Researcher: The target is argininosuccinate lyase from Alphaproteobacteria, or possibly one domain of it: MKKLLPAASAAALLAFQAPAFAEDLDFLLVNESSADLVEFNVSPASSDSWEENLLDGGYLAPGYEIGVLIADGATTCVYDIRGGFSDGSEAEDFGLDLCELGEYTFTD

The starting nanobody, numbered sequentially along its chain, is: QVQLVESGGGLVQPGRSLRLSCAASGYTISGHTMAWYRQAPGKQRELVASITPGNISLYADSVKGRFTISRDNGKNTVYLQMNSLKPEDTAVYYCNVPAEGYWGQGTQVTVSS

A model of the two together, with the target as the first chain:
């Protein structure tokens, strides 16, 4: 006597698309130079132009630090950084991997 | 005529939250850095937070991790979400357009047990 058992349908087809997330990037900006930092710009490395000065109306004195949050919705880790100083000097750093970097330091 | 109008201040207990709003009129904020400053009695006005059009922000050490600046360009409005409030956060809070030197009249935040 042969029994036929129906095959169990194990079919929760989970066809859903995971939401795409851009993660916020959080780092510490440190001024270890000898001059006040009076301009600070951060832009994605893919951008051909700087965003506006984040320190307009303020400054970061030698030996001090400030928190930076990048929540621009981008999925890139790679950014360019610019600092302008009270003595008229300027520092630029291109192609920084901010997903791995917990702090950035300006020096002389 | 440019106006920046702050709202949402009040008296709250330590550890509570407030959300400040800054509604701009006569000025379109979408392409410009916006900032929040505060001034406690007898102290100089200090930067609390700033945010670029690209949503890159600075925060003073004293508020980092507790405060969040944000913008809604469609409403021409900037926000400051203030969590885990402390008595030291007691001040008048001002919205500002740094590039233009425009200032609001301020909203009082008082954190008191």
């Amino acid at each position: 006597m042969k029994k036929l058992l129906p095959a169990a349908s194990a079919a929760a087809l989970l066809a859903f698309q995971a939401p795409a997330f851009a993660e916020d990037l959080d780092f510490l900006l440190v001024n270890e130079s000898s001059a006040d930092l009076v301009e600070f710009n951060v832009s994605p490395a893919s951008s051909d132009s700087w965003e506006e000065n984040l320190l307009d109306g303020g400054y970061l004195a030698p030996g001090y630090e400030i928190g930076v949050l990048i929540a621009d919705g981008a999925t890139t880790c790679v950014y360019d950084i610019r600092g302008g100083f009270s003595d008229g000097s300027e520092a630029e750093d291109f192609g920084l991997d901010l997903c791995e970097l917990g702090e950035y330091t300006f020096t002389d | 005529q440019v106006q920046l109008v702050e709202s949402g201040g009040g008296l709250v207990q330590p550890g509570r939250s407030l959300r400040l709003s800054c509604a701009a009129s006569g000025y379109t904020i979408s392409g410009h850095t916006m900032a929040w400053y505060r001034q406690a009695p007898g102290k100089q006005r200090e930067l609390v937070a700033s945010i670029t059009p690209g949503n890159i922000s600075l925060y003073a050490d004293s508020v980092k991790g507790r405060f969040t600046i944000s913008r809604d360009n469609g409403k021409n409005t900037v926000y400051l979400q203030m969590n885990s409030l402390k008595p030291e956060d007691t001040a008048v809070y001002y919205c500002n357009v740094p590039a233009e030197g425009y200032w609001g009249q301020g909203t009082q935040v008082t954190v008191s047990s």

Modeller: All structures here are computer-generated, and the effects on binding are predicted from them, not measured.

Researcher: What does L58M do in the binder's CDR2?

Modeller: It gives a poorer predicted binder than the start, our reference for now. Methionine swaps a branched hydrophobic side chain for a flexible one, but neither design docks convincingly, so contacts cannot explain the drop.

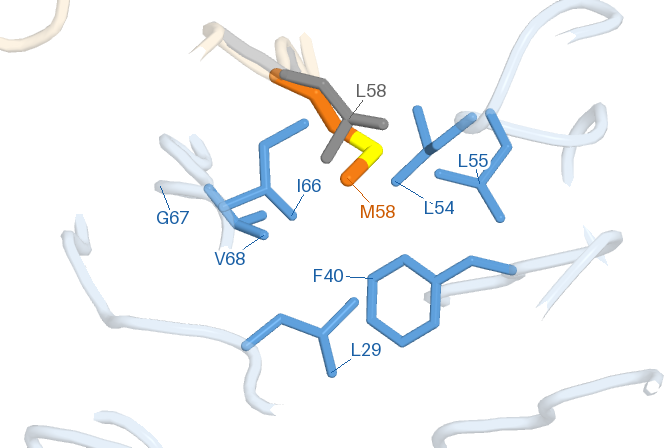
L58M near target Phe40, Leu54 and Val68, with the old side chain gray, the new one orange and target residues blue. Only one of the repeated predictions is pictured each time, with dashes for its possible hydrogen bonds; some don't hold up in repeat predictions, and the text doesn't count them.

Researcher: And T52Q, in the same loop?

Modeller: This mutant underperforms in silico. Glutamine is longer than threonine and still polar. With the binder's placement uncertain before and after, the cause is unclear.

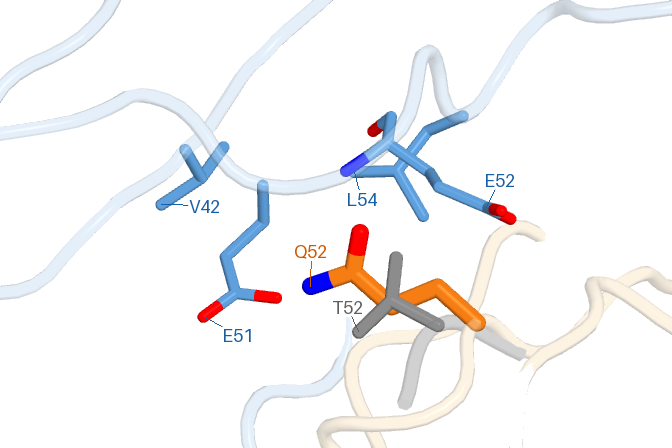
T52Q with target Val42, Glu51, Glu52 and Leu54.

Researcher: How about N55V, also in CDR2?

Modeller: It is expected to be a weaker binder. Valine replaces a hydrogen-bonding amide with a hydrophobic branch, but again there is no reliable complex to interpret. The start remains the reference.

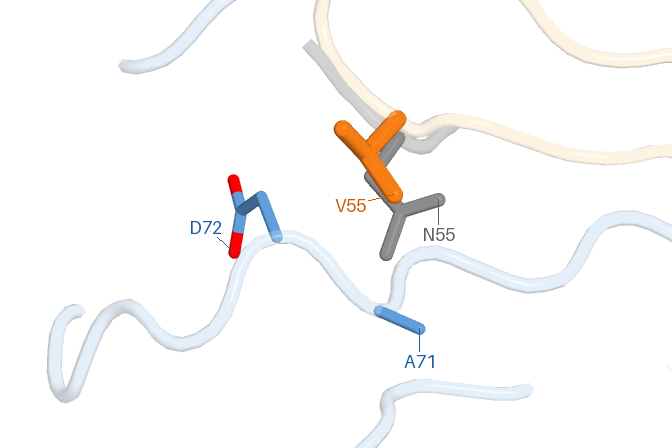
N55V beside target Ala71 and Asp72.

Researcher: What happens with H32R in CDR1?

Modeller: It outperforms the start in silico and becomes the reference. The binder now docks in a credible position, where Arg32 forms a salt bridge with the target's loop residue Glu52. Arginine is longer than histidine and more dependably positive, which probably helps anchor the binder on this acidic loop.

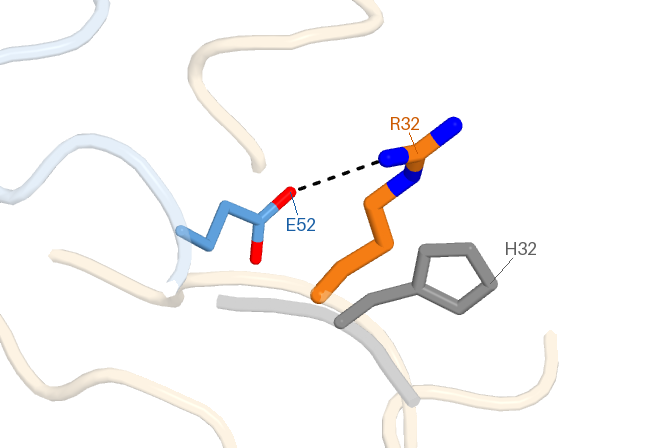
H32R and target Glu52.

Researcher: Now take T52N/N55Y, both in CDR2.

Modeller: The pair makes a better predicted binder and is carried forward. Binder Asn52 rests against target Leu54, as threonine did. Tyr55 keeps the backbone-to-backbone hydrogen bond with target Ala71, gives up asparagine's additional hydrogen bond and packing there, and lies against target Asp72. The broad ring may offer useful surface, but neither change is isolated, so neither gets the credit.

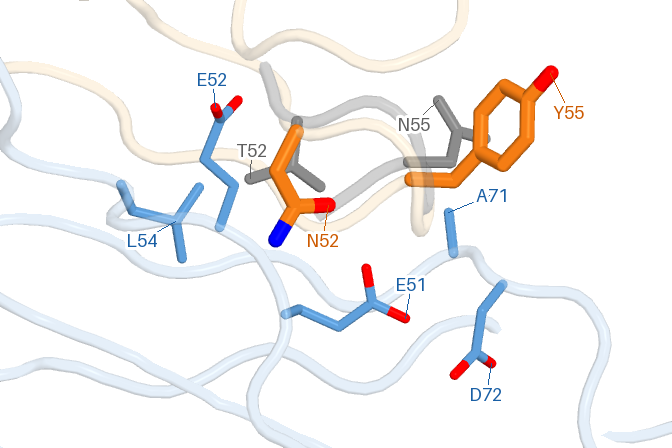
T52N/N55Y with target Leu54, Ala71 and Asp72.

Researcher: What about adding a methyl group in CDR2 with S57T?

Modeller: That is a much poorer predicted binder. In the reference, binder Ser57 pairs backbone to backbone with Leu69 on a target strand. With threonine, the docking becomes unreliable. Threonine normally suits strands, so local crowding by the methyl is one possibility.

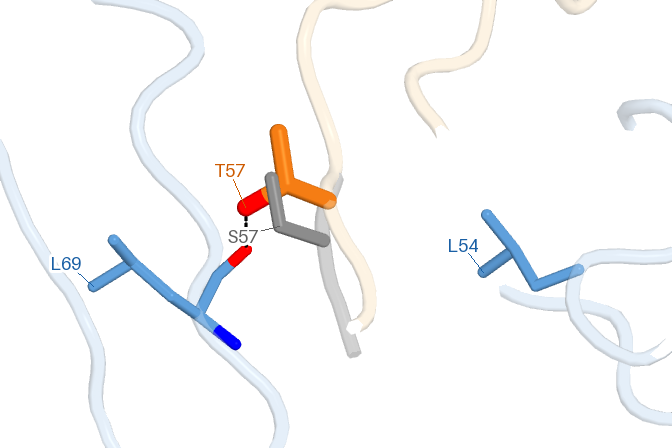
S57T near target Leu54 and Leu69.

Researcher: How does S50W/Y59H fare, at opposite ends of CDR2?

Modeller: It underperforms badly in silico. Binder Ser50 had hydrogen-bonded to the backbone of target Leu54, while Tyr59 paired with the backbone of target Gly67 and leaned on Leu69. The mutant has no dependable placement. Tryptophan may be too large for serine's spot, though histidine could also be responsible.

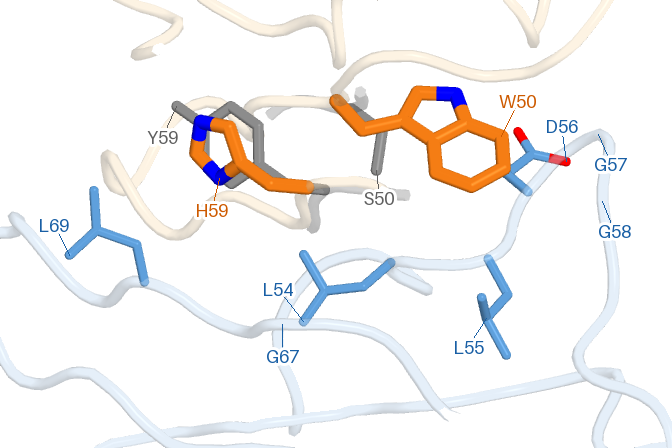
S50W/Y59H with target Leu54, Gly67 and Leu69.

Researcher: And N52E on the current reference?

Modeller: A far weaker binder is expected. Asparagine sat against target Leu54, whereas glutamate leaves the complex poorly defined. It brings negative charge toward target Glu51 and Glu52, so repulsion is plausible. Neutral glutamine also fared worse earlier, on the starting design, so length may matter too.

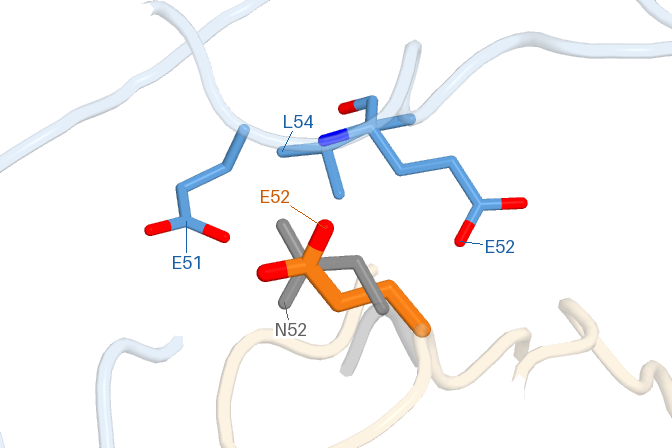
N52E near target Glu51, Glu52 and Leu54.

Researcher: What comes of S50L/L58I, within CDR2?

Modeller: This is a considerably poorer predicted binder, with no trustworthy docking. Leucine at 50 removes the hydroxyl available to bond with target Leu54. Binder Leu58 had nestled among target Phe40, Leu54, Leu55, Ile66 and Val68, and isoleucine branches closer to the backbone. That patch may prefer leucine's shape, consistent with the methionine result, but the two changes cannot be separated.

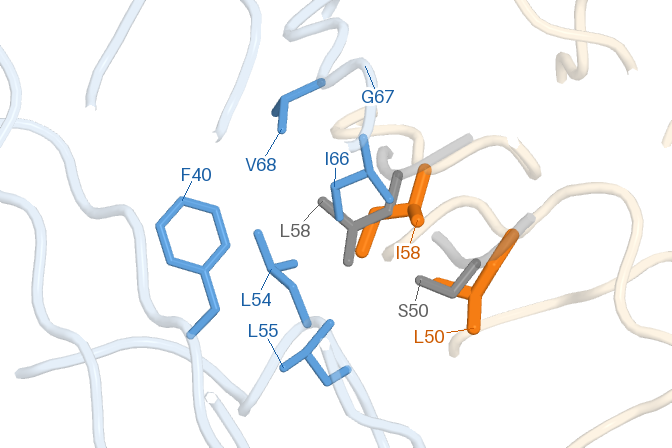
S50L/L58I among target Phe40, Leu54, Leu55, Ile66 and Val68.

Researcher: Suppose CDR2 takes two aromatics, S50W/N52Y?

Modeller: The mutant is expected to be a much weaker binder. Both original residues contacted target Leu54, serine by a hydrogen bond and asparagine by packing, and the new complex is too uncertain to read. Two rings may overfill that space. Every mutant enlarging Ser50 so far fares badly, though each carries a second change.

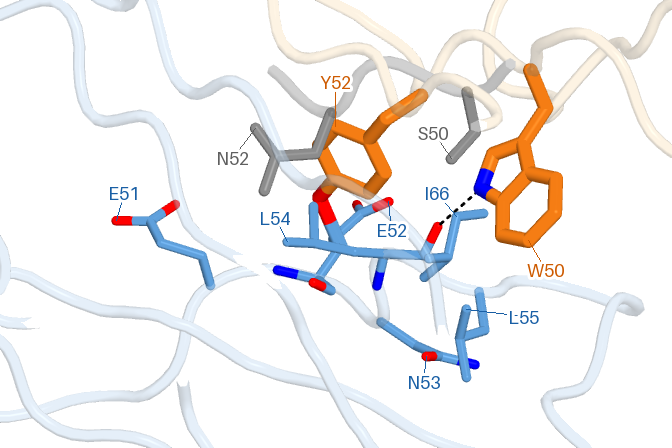
S50W/N52Y with target Glu52, Asn53, Leu54 and Leu55.

Researcher: What does G54V do at the CDR2 turn?

Modeller: It underperforms the reference by a wide margin in silico. Glycine only grazed target Glu51 and Asp72. Valine presses against Glu51, but binder Thr33 loses its hydrogen bond to the backbone of target Asn53. The new contact may come at the cost of a shift elsewhere.

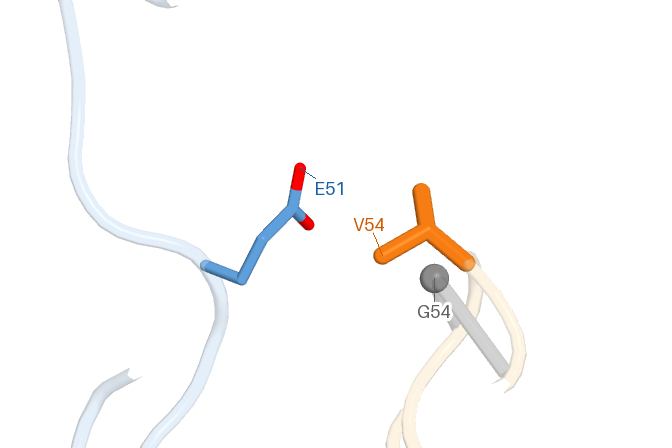
G54V beside target Glu51.

Researcher: And Y59I, at the end of CDR2?

Modeller: It is a far better predicted binder and becomes the reference. Isoleucine keeps the backbone hydrogen bond to target Gly67 and gives up tyrosine's contact with Leu69, while binder Asp61, in the framework, now touches target Glu65. Isoleucine favors strand geometry and may help the pairing settle. The contacts alone hardly explain so large a gain, especially as Asp61 and Glu65 are both negative.

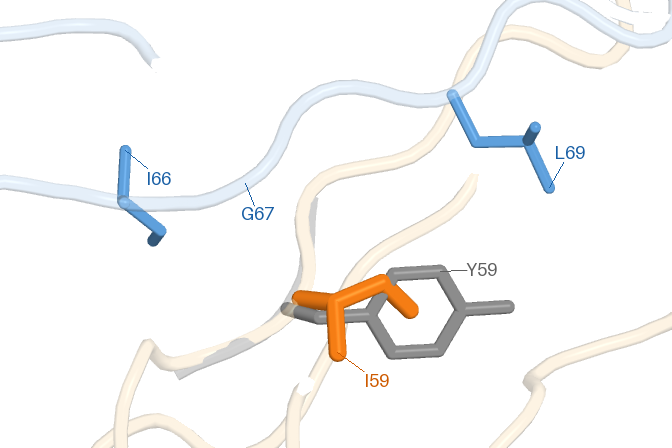
Y59I with target Ile66, Gly67 and Leu69.

Researcher: How does G54I compare with that reference?

Modeller: It performs about equally in silico, so the reference stays. Where glycine scarcely met the target, isoleucine contacts Pro44 and Glu51. Binder Thr33 loses its bond to target Asn53, as with valine, but framework Tyr37 gains hydrogen bonds to the backbones of target Asp56 and Gly58. These gains may offset the loss. Glycine is therefore not indispensable, although valine and isoleucine sit on different references.

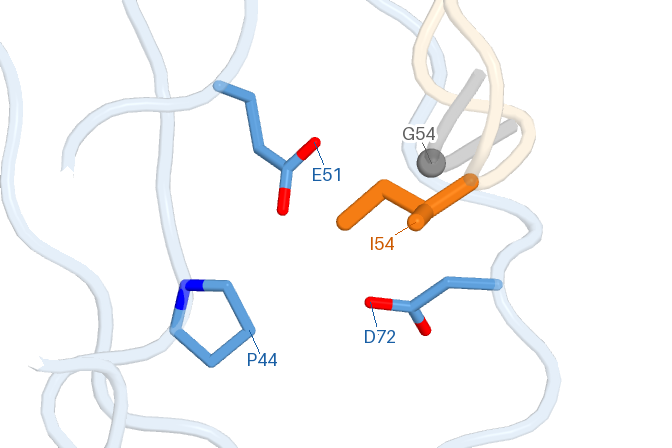
G54I near target Pro44, Glu51 and Asp72.

Researcher: What about I51H in CDR2?

Modeller: Expect a much weaker binder, with no convincing placement. Ile51 only brushes target Leu54, so lost contact explains little. This residue usually faces into a nanobody's core, and a polar ring there might unsettle the loop.

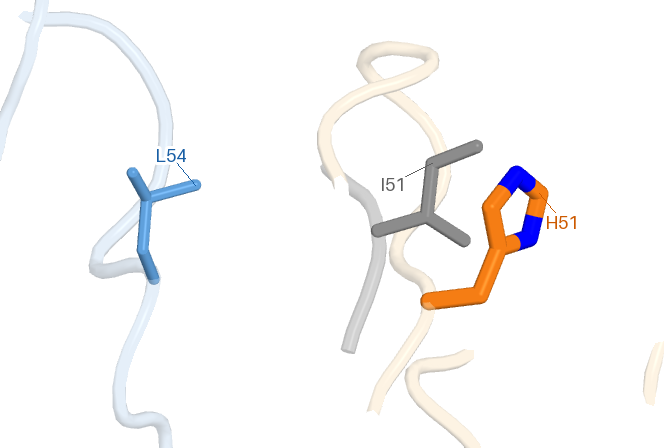
I51H and target Leu54.

Researcher: And removing a hydroxyl with S57A?

Modeller: That gives a poorer predicted binder. Alanine retains the backbone bond with target Leu69, but binder Leu58 loses contact with target Val68, and binder Asp61 with target Glu65. Since threonine also falls short, serine's combination of small size and a hydroxyl may help align this stretch.

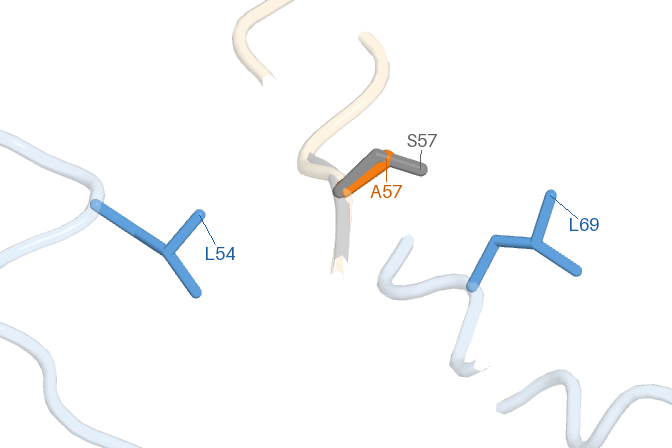
S57A near target Leu54 and Leu69.

Researcher: What is the result of S57E/A99I, spanning CDR2 and CDR3?

Modeller: It underperforms heavily in silico. Glu57 keeps the backbone bond to target Leu69 and adds packing against it. Ile99, like alanine, only skims target Glu52 and Asp56. Binder Tyr37 gains contact with target Gly57 and a hydrogen bond to Gly58's backbone, while Thr33 loses its bond to target Asn53. Extra negative charge may suit this acidic target poorly, but either change could be at fault.

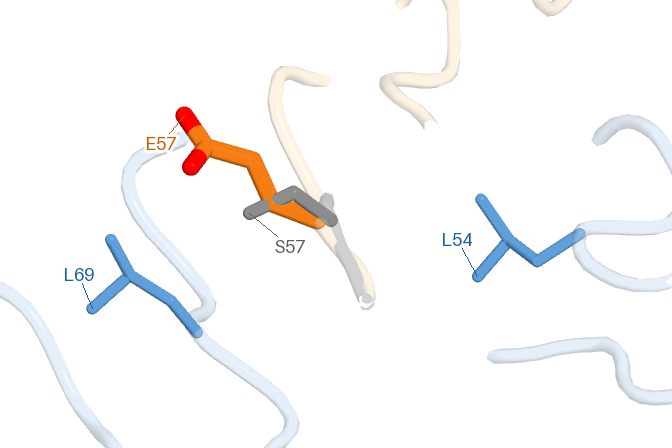
S57E with target Leu54 and Leu69.

Researcher: Which design comes out best overall?

Modeller: The one carrying H32R/T52N/N55Y/Y59I. It is a far better predicted binder than the start, with a confidently modelled interface: QVQLVESGGGLVQPGRSLRLSCAASGYTISGRTMAWYRQAPGKQRELVASINPGYISLIADSVKGRFTISRDNGKNTVYLQMNSLKPEDTAVYYCNVPAEGYWGQGTQVTVSS

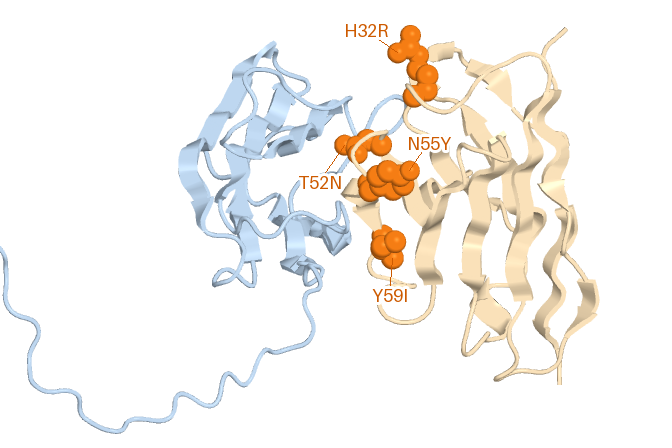
The final complex, with the target pale blue, the binder pale orange and the side chains that differ from the start as orange spheres.

Researcher: So what does this target want from a binder?

Modeller: The predictions favor a CDR2 that pairs with the target's strand, through backbone bonds from binder Tyr55, Ser57 and Ile59 to target Ala71, Leu69 and Gly67. Among the residues compared, serine does best at 57 and isoleucine at 59. Between them, hydrophobic side chains carry the packing: Ile56 against target Val42, Leu54 and Ile70, and Leu58 in the patch around target Phe40.

Around that core, they favor positive and polar partners. Binder Arg32 and Lys64 form salt bridges with target Glu52 and Asp26, respectively. Thr33 hydrogen-bonds to target Glu52 and Asn53, Tyr37 to Gly57, and Ser50 to Leu54, while binder Pro98 rests on target Asp56.

The predictions argue for keeping position 50 small and polar, 51 hydrophobic, and 52 compact and neutral. They discourage glutamate at 52, replacing Ser57 or Leu58, and adding bulk that costs Thr33 its bond to Asn53 without compensation. The case for Ser50 is less certain, since it never changes alone.